A binder to this site on an archaeal MoaD/ThiS family protein faces a mixed chemical problem: aliphatic side chains on the target's strands lie beside charged residues and loops with exposed backbone polar groups. A nanobody was varied against this surface, each candidate being built on the best design so far, the baseline. All structures and binding outcomes were predictions from modelled interfaces, not measurements.

Target: MQARIVLKMPSGETRELIVKEYGKTIEDILVENNIAPDSVVILKDGKPIPVTEKINDGDSIIAIVAFSGG

Starting nanobody: QVQLQESGGGLVQPGGSLRLSCAASGDISRALVLGWYRQAPGHQRELVAVKRVAQPDRYTESVKGRFTISRDNARKMVYLQMNSLKPEDTAVYYCNAMILRIVDGEPDAENYWGQGTQVTVSS

The two are predicted to dock like this:
Amino acid sequence: MQARIVLKMPSGETRELIVKEYGKTIEDILVENNIAPDSVVILKDGKPIPVTEKINDGDSIIAIVAFSGG
Amino acid sequence: QVQLQESGGGLVQPGGSLRLSCAASGDISRALVLGWYRQAPGHQRELVAVKRVAQPDRYTESVKGRFTISRDNARKMVYLQMNSLKPEDTAVYYCNAMILRIVDGEPDAENYWGQGTQVTVSS
């Protein structure tokens, strides 16, 4: 399995998180990488989705970091 | 292309209430984040309360149970009801909207800020 989460930081900088493990939610990956799930807005295919959604193989997810706390 | 105007600030006694309003000059129905920040002298601007698309409202810990954020999309308004006010709530309160925008096929976000409204809670 491989998916990616592209983080867009408040500074305008981007980070890429690669997900290889099965069964993870977006929230799980954010927590594992010290990103507060409450501080991001998640977009998939241009649509906002909750951080509790499971990540599927081949997903490309945009996480816009809204707050600098994390 | 969004302008935000805060109102409703003022001087209030401890334990009192105020309701802040933020009027938008553009469409905020697609805002990813709408809310309120505050800044006291000598401090960094901090989150107070925000509405987020597809997620619950978020409050900083010190205001939970006392402040309530709400919105009216038809009137392009966002509100902050502040109850049980304390001297520590004294600050300039700013309205913020983070709007989704597609730039060259890539999703991006633009932040808009109001000019701020002063809230003073006298001790």
């Amino acid at each position: 399995m491989q998916a990616r989460i592209v983080l867009k930081m408040p500074s305008g900088e981007t980070r890429e998180l690669i997900v290889k493990e099965y069964g993870k939610t977006i929230e799980d990956i954010l927590v594992e990488n010290n990103i507060a799930p409450d501080s991001v807005v998640i977009l998939k295919d241009g649509k906002p989705i909750p951080v509790t959604e499971k990540i599927n193989d081949g997903d490309s997810i945009i996480a816009i970091v809204a707050f600098s706390g994390g | 292309q969004v302008q935000l105007q805060e109102s409703g600030g003022g001087l209030v006694q401890p334990g009192g209430s105020l309701r802040l309003s933020c009027a938008a000059s553009g469409d905020i129905s697609r805002a990813l984040v709408l809310g309120w920040y505050r800044q006291a002298p000598g401090h960094q601007r901090e989150l107070v309360a925000v509405k987020r698309v597809a997620q619950p409202d978020r409050y900083t810990e010190s205001v939970k149970g006392r402040f309530t954020i709400s919105r009216d999309n038809a009137r392009k308004m966002v509100y902050l009801q502040m109850n049980s006010l304390k001297p520590e709530d004294t600050a300039v309160y700013y309205c913020n909207a983070m709007i989704l925008r597609i730039v060259d096929g890539e999703p991006d976000a633009e932040n808009y800020w109001g000019q701020g409204t002063q809230v003073t809670v006298s001790s």

Numbering is sequential along each chain rather than by an antibody scheme. Residues belong to the nanobody unless assigned to the target.

## Candidate 1

Arg52→Met/Ala109→Val replaced a CDR2 arginine that paired with target Asp38 and a CDR3 alanine against target Ile64. The predicted verdict was a much improved binder, which became the baseline. In a shifted pose, Met52 lay against target Ser39, Val41 and Ala66, Val109 added target Lys8, and framework Tyr37 hydrogen-bonded to the target's Ala66 backbone. Broader nonpolar contact probably outweighed the lost salt bridge, though neither swap was isolated.

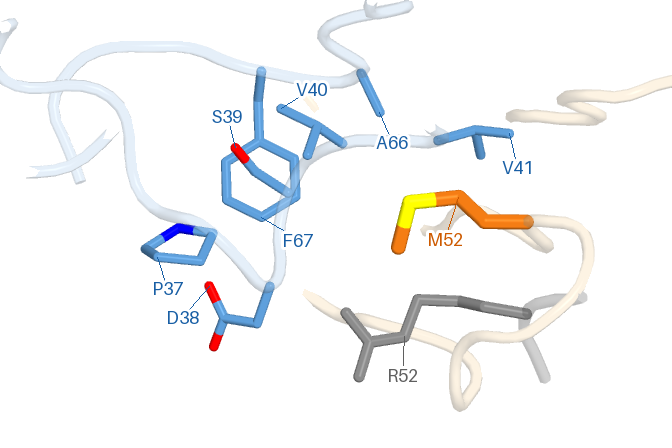
Arg52→Met near target Asp38, Ser39, Val41 and Ala66, with the old side chain gray, the new one orange and target residues blue. These views use one predicted model apiece and draw its polar contacts as dashes; a bond that most other predictions lack is treated as absent in the text.

## Candidate 2

Gln55→Asn shortened a CDR2 residue that touched target Asp38 and hydrogen-bonded to the target backbone at Pro37 and Val40. The swap was predicted to reduce affinity and was dropped. Asn55 kept only the Val40 bond, and framework Trp113 lost its bond to target Pro10. The shorter amide probably reached this stretch of backbone less well.

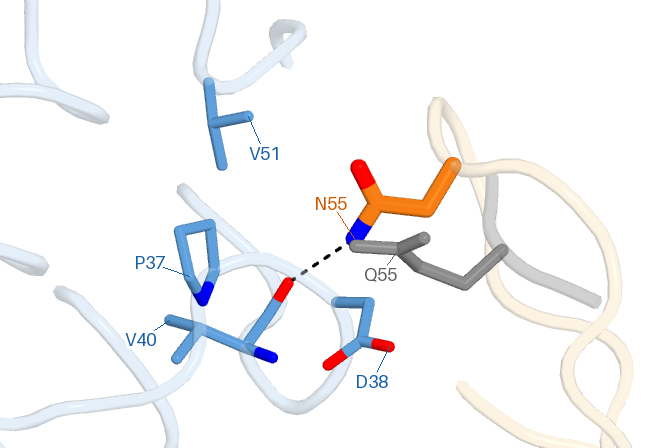
Gln55→Asn near target Pro37, Asp38 and Val40.

## Candidate 3

Arg58→Glu/Leu100→Arg altered a CDR2 residue that paired with target Asp38 and touched target Phe67, and a CDR3 residue against target Gly46. All told, the variant was predicted to bind more weakly and was set aside. Arg100 hydrogen-bonded to the target's Gly46 backbone, but Glu58 brought negative charge close to target Asp38, making repulsion a plausible cause.

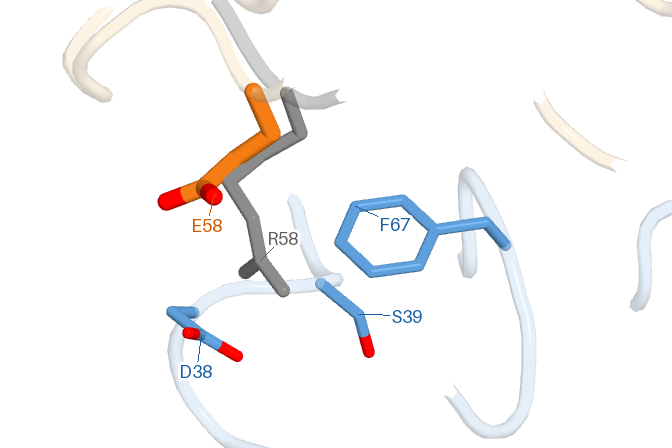
Arg58→Glu near target Asp38, Ser39 and Phe67.

## Candidate 4

Pro107→Asn replaced a CDR3 proline resting against target Gly46 and Ile62. With this swap, modelled binding was roughly maintained, and the baseline stood. Asn107 only grazed target Asp45, Gly46 and Ile62, suggesting that the proline's contacts had contributed little.

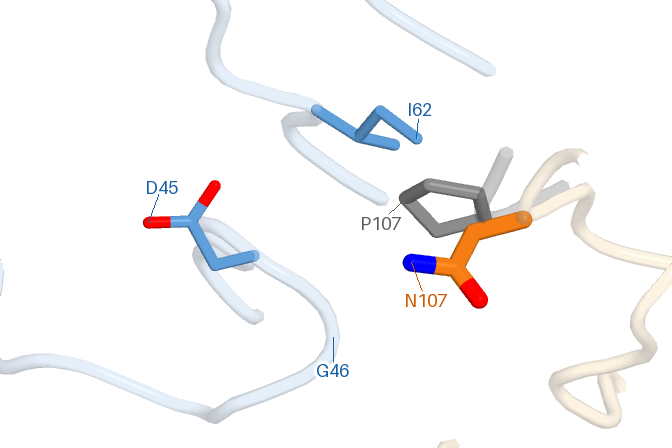
Pro107→Asn near target Asp45, Gly46 and Ile62.

## Candidate 5

Val33→Ser/Asp108→Pro changed a CDR1 contact with target Ala66 and a CDR3 salt bridge to target Lys8. Under these swaps, predicted binding was worse, and neither was kept. Both new residues lacked lasting target contact, and the nanobody moved, breaking the bond from Tyr37 to target Ala66. Either the nonpolar contact or the charge pair may have been missed.

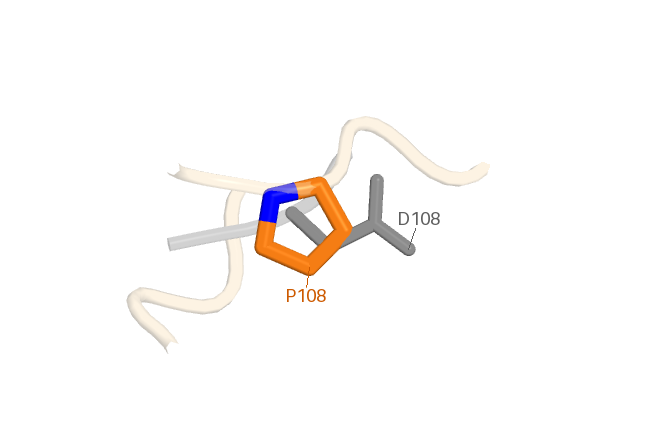
Asp108→Pro, with the old binder laid onto the new pose and no target residue close enough to draw.

## Candidate 6

Leu32→Phe/Arg58→Lys changed a CDR1 leucine against target Leu43 and Ile64, and the arginine beside target Asp38 and Phe67. Predicted affinity stood below that of the baseline, which was retained. Phe32 added target Val41 and Lys58 kept the salt bridge, but Asn111 and Trp113 lost hold of target Pro10. Those distant losses may have outweighed the local gain.

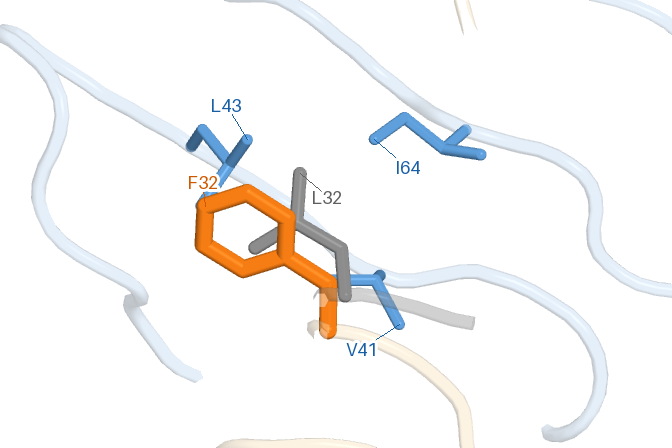
Leu32→Phe near target Val41, Leu43 and Ile64.

## Candidate 7

Met52→Arg/Gln55→Leu/Arg58→Leu/Met98→Leu altered the CDR2 contacts along target Pro37 to Val41, and a CDR3 methionine touching target Pro10 and Ile64. The predicted verdict was a severely impaired binder, which was discarded. In a shifted pose, Arg52 paired with target Asp38 again, Leu55 made no backbone hydrogen bonds, Leu58 merely touched target Asp38, and Leu98 moved to target Ala66. Polar and nonpolar losses probably compounded.

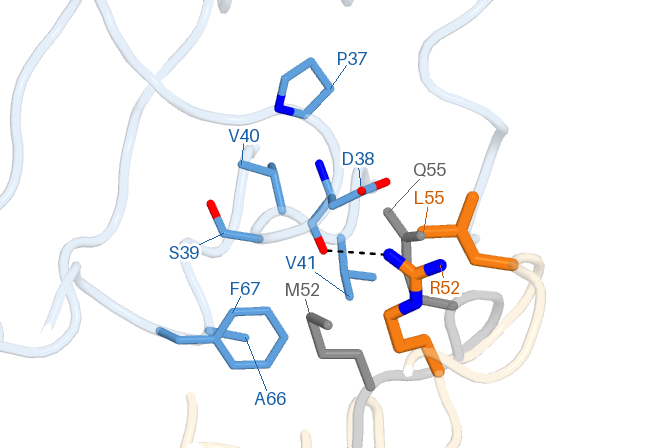
Met52→Arg/Gln55→Leu near target Pro37, Asp38, Val40, Val41 and Ala66.

## Candidate 8

Val33→Pro/Arg58→Phe replaced the valine against target Ala66 and the arginine paired with target Asp38. The combination was computed to lower affinity and was not kept. Pro33 touched target Val41 and Ala66, while Phe58 retained only target Phe67. The pose changed, separating Leu32 from target Ile64 and Tyr37 from target Ala66, perhaps because proline constrained CDR1.

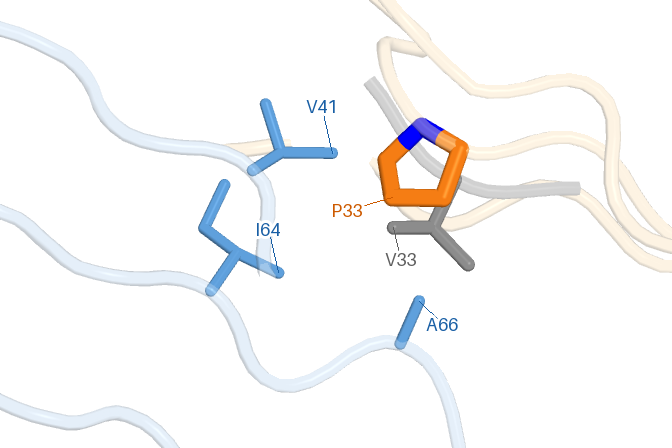
Val33→Pro near target Val41, Ile64 and Ala66.

## Candidate 9

Leu100→Phe enlarged the CDR3 residue against target Gly46. Overall, the variant was expected to bind more weakly, so leucine stayed. Phe100 added target Leu43, but Pro107 left target Gly46, and Asn111 and Trp113 left target Pro10. The rigid ring may have displaced the rest of CDR3.

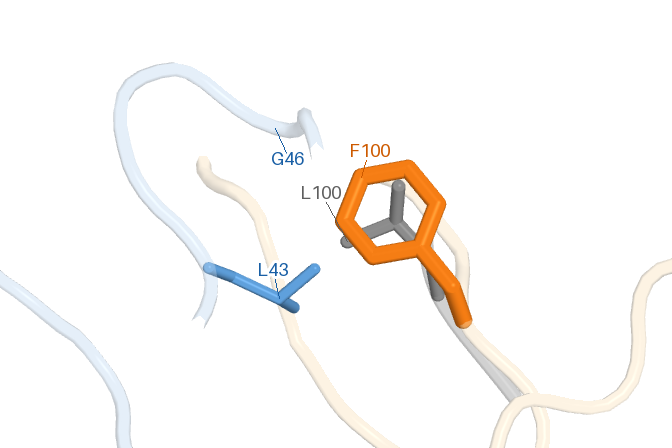
Leu100→Phe near target Leu43 and Gly46.

## Candidate 10

Arg30→Gly/Met52→Arg/Arg58→Lys/Val109→Ala changed a CDR1 residue without lasting target contact, along with residues touching target Val41, Asp38 and Ile64, respectively. With these swaps, modelled binding was sharply reduced, and the baseline stood. Arg52 and Lys58 both engaged target Asp38, Ala109 lost target Lys8, and the pose moved. Undoing both of the first candidate's swaps was the likeliest cause.

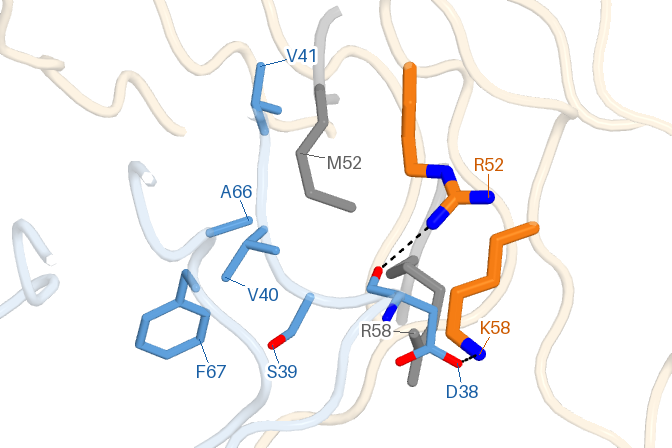
Met52→Arg/Arg58→Lys near target Asp38, Ser39, Val41 and Phe67.

## Candidate 11

Met98→Phe replaced the CDR3 methionine against target Pro10 and Ile64. Under this swap, predicted binding was better, and the variant became the baseline. Phe98 kept both contacts and added target Met9, while Val33 gained target Val41 and Ile64. The flat ring probably filled the space between the target's loop and strand more fully.

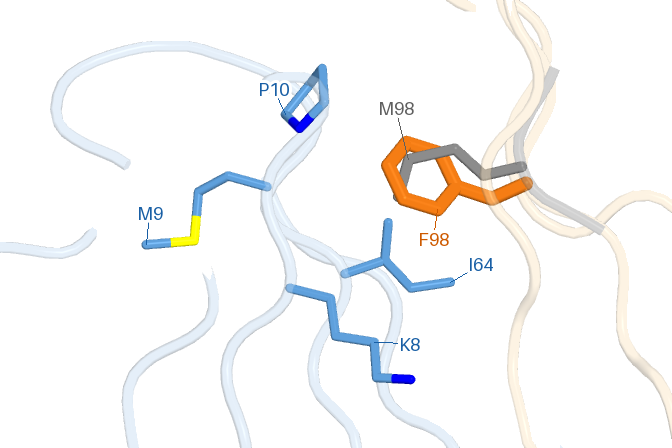
Met98→Phe near target Lys8, Met9, Pro10 and Ile64.

## Candidate 12

Arg30→Gly/Arg58→Lys/Phe98→Lys/Arg101→Ile changed the partner of target Asp38, the ring against target Met9, Pro10 and Ile64, and the non-contacting Arg30 and Arg101. Predicted affinity fell far below the baseline's, and nothing was carried forward. Lys58 preserved the salt bridge, but Lys98 only brushed target Ile64 and Ala66. Exchanging the ring for a charge on this nonpolar patch probably did most of the harm.

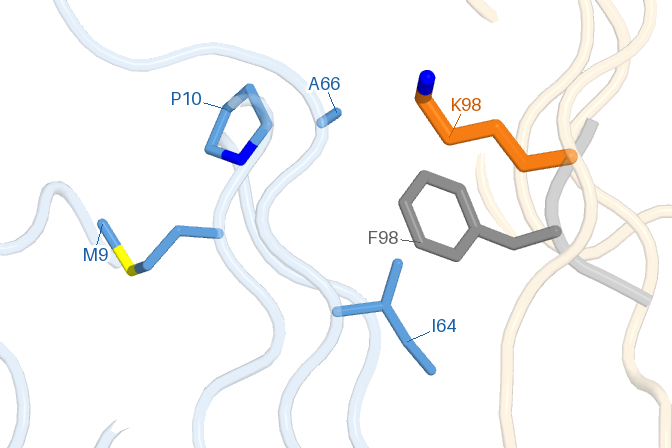
Phe98→Lys near target Met9, Pro10, Ile64 and Ala66.

## Candidate 13

Val33→Phe enlarged the CDR1 residue against target Val41 and Ile64. The predicted verdict was a greatly impaired binder, so valine stayed. Phe33 added target Ser39, Val40 and Ala66, but the pose moved, parting Tyr37 from target Pro10 and Ala66, and framework Leu47 from target Phe67. The ring was apparently too bulky for this central position.

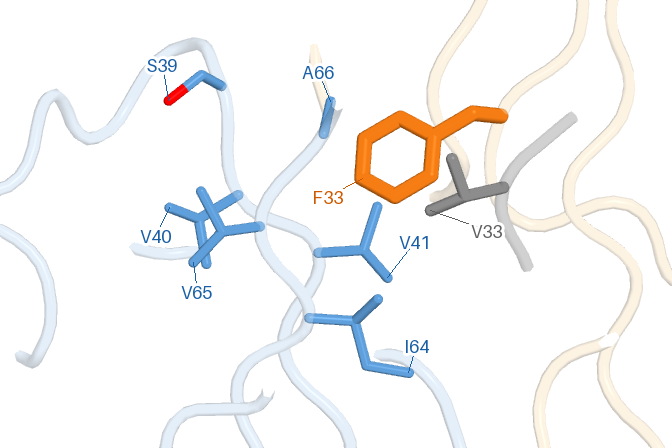
Val33→Phe near target Ser39, Val40, Val41, Ile64 and Ala66.

## Candidate 14

Leu32→Tyr/Asp57→Glu/Leu100→Arg/Pro107→Asn changed the non-contacting Asp57 of CDR2, both leucines against target Leu43, and the proline beside target Asp45 and Gly46. The set was predicted to enhance affinity and became the baseline. Tyr32 held target Leu43 and Ile64 and hydrogen-bonded to the target's Gly46 backbone, while Asn107 bonded to its Asp45 backbone. Glu57 and Arg100 made no persistent contact. The new bonds plausibly helped, although no swap could be credited individually, and Asn107 alone had earlier been neutral.

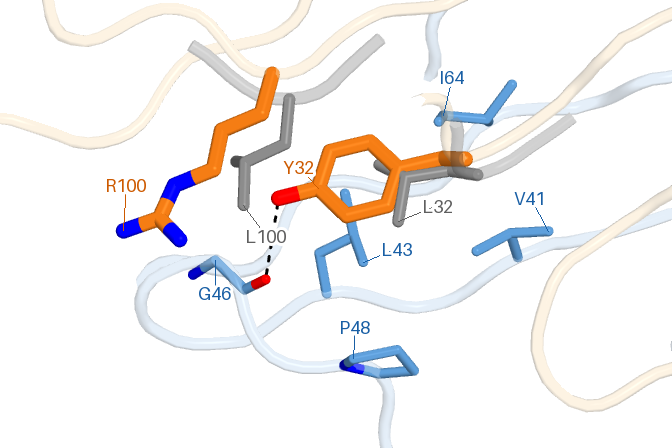
Leu32→Tyr/Leu100→Arg near target Leu43, Gly46 and Ile64.

## Candidate 15

Phe98→Gly removed the side chain lying against target Lys8, Met9, Pro10 and Ile64. All told, the variant was predicted to bind far more weakly and was discarded. Gly98 made no lasting contact, and Val109 lost its backbone hydrogen bond to target Lys8. An empty space and a looser CDR3 were the likely reasons.

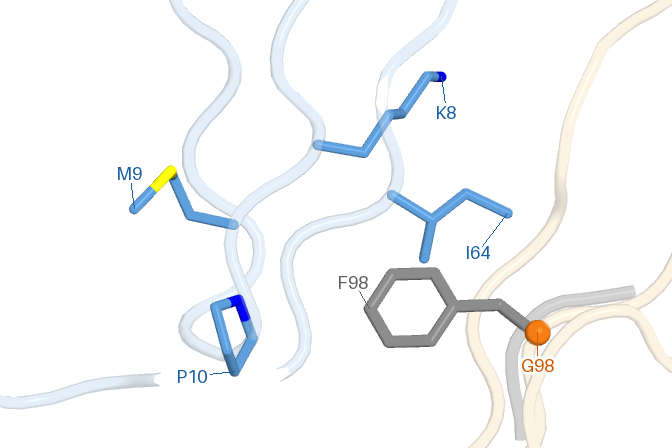
Phe98→Gly near target Lys8, Met9, Pro10 and Ile64.

## Candidate 16

Arg58→Ile replaced the residue that paired with target Asp38 and touched target Phe67. With this swap, expected binding was essentially maintained, and the baseline stood. Ile58 and Met52 touched target Ser39, and Val50 reached target Ala66. The salt bridge thus seemed dispensable here, perhaps offset by these contacts.

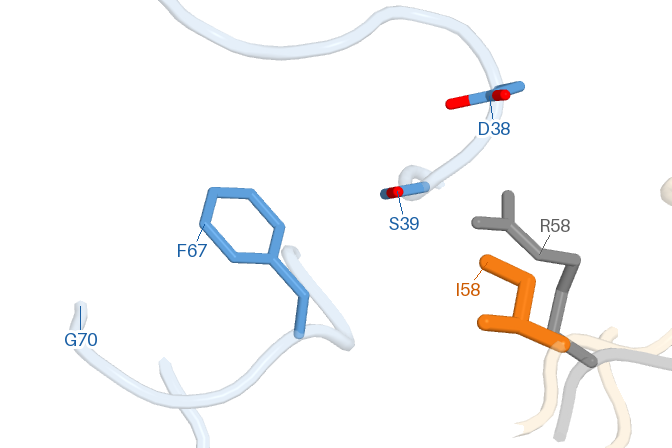
Arg58→Ile near target Asp38, Ser39 and Phe67.

## Candidate 17

Tyr32→Gly/Val33→Ile/Phe98→Trp/Asn107→Pro altered the residues bonded to the target's Gly46 and Asp45 backbone, plus the valine and phenylalanine against target Ile64. Under these swaps, computed binding was worse, and none was kept. Both hydrogen bonds vanished, Gly32 scarcely reached the target, and Trp98 lost target Met9 and Pro10. Ile33 gained target Val41 and Ala66, apparently too little to compensate.

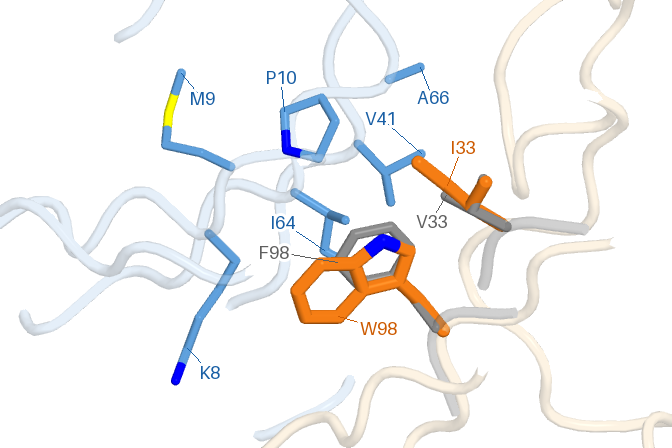
Phe98→Trp/Val33→Ile near target Lys8, Pro10, Val41 and Ile64.

## Candidate 18

Val53→Leu/Gln55→His/Phe98→Met/Val109→Lys changed CDR2 contacts with target Val41, Pro48 and the Pro37 and Val40 backbone, and CDR3 contacts with target Lys8 and Ile64. Predicted affinity stood far below that of the baseline, which was retained. No reliable arrangement of the complex emerged, so contacts could not explain the result. Placing lysine near target Lys8 may have contributed.

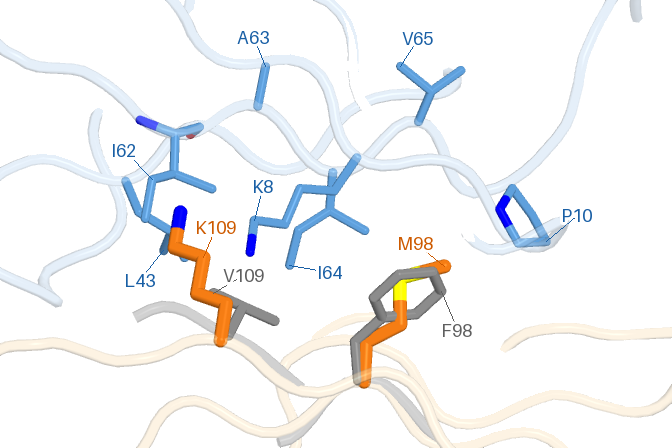
Phe98→Met/Val109→Lys, with the variant laid onto the earlier design's pose, near target Lys8, Pro10, Ile62 and Ile64.

## Candidate 19

Ile102→Leu changed a CDR3 residue with no persistent target contact. The predicted verdict was an equivalent binder, and the baseline stood. Leu102 also stayed clear of the target, which probably explained the indifference.

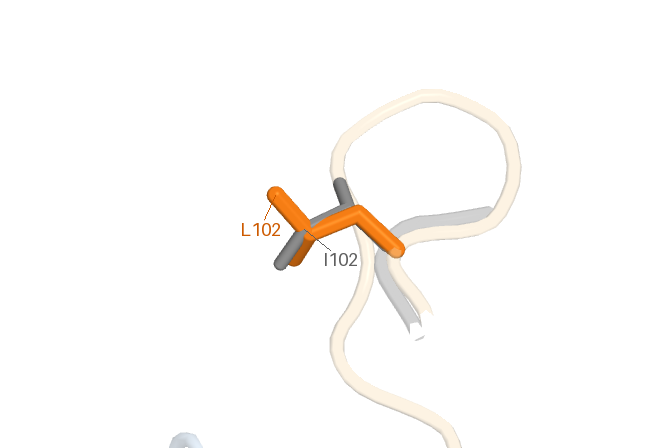
Ile102→Leu, with no target residue close enough to draw.

## The resulting design

Candidate 14 was the best overall, carrying Leu32→Tyr/Arg52→Met/Asp57→Glu/Met98→Phe/Leu100→Arg/Pro107→Asn/Ala109→Val. Its interface was modelled with confidence, and it was predicted to bind far better than the starting nanobody.

Final sequence: QVQLQESGGGLVQPGGSLRLSCAASGDISRAYVLGWYRQAPGHQRELVAVKMVAQPERYTESVKGRFTISRDNARKMVYLQMNSLKPEDTAVYYCNAFIRRIVDGENDVENYWGQGTQVTVSS

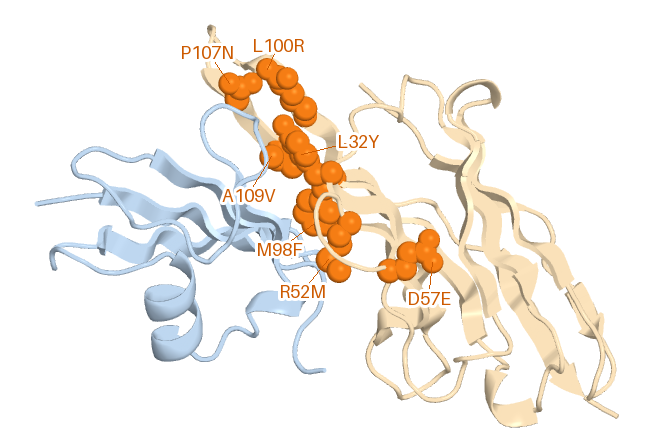
The whole final complex, with the target pale blue, the binder pale orange and side chains that differ from the start as orange spheres.

The predictions favored nonpolar cover over target Val41, Leu43, Ile64 and Ala66. The clearest preference was for phenylalanine at binder position 98, spanning target Pro10 and Ile64. Compact Val33 suited the centre, and Met52 and Val109 were favored as a pair. Around this core, the favored design hydrogen-bonded to target backbone through Gln55, Tyr32, Asn107, Asn111 and framework Tyr37 and Trp113, and Asp108 paired with target Lys8. Of these polar residues, Gln55 had the most direct support for its length and chemistry. Position 58 did not require a positive charge.

The predictions argued against aromatic bulk at binder positions 33 and 100, a shorter amide at 55 and loss of the side chain at 98. Less certainly, they disfavored lysine at 98 and an acid near target Asp38. Extra local contact was generally not favored when it loosened the hold on target Pro10 or dislodged the rest of the interface.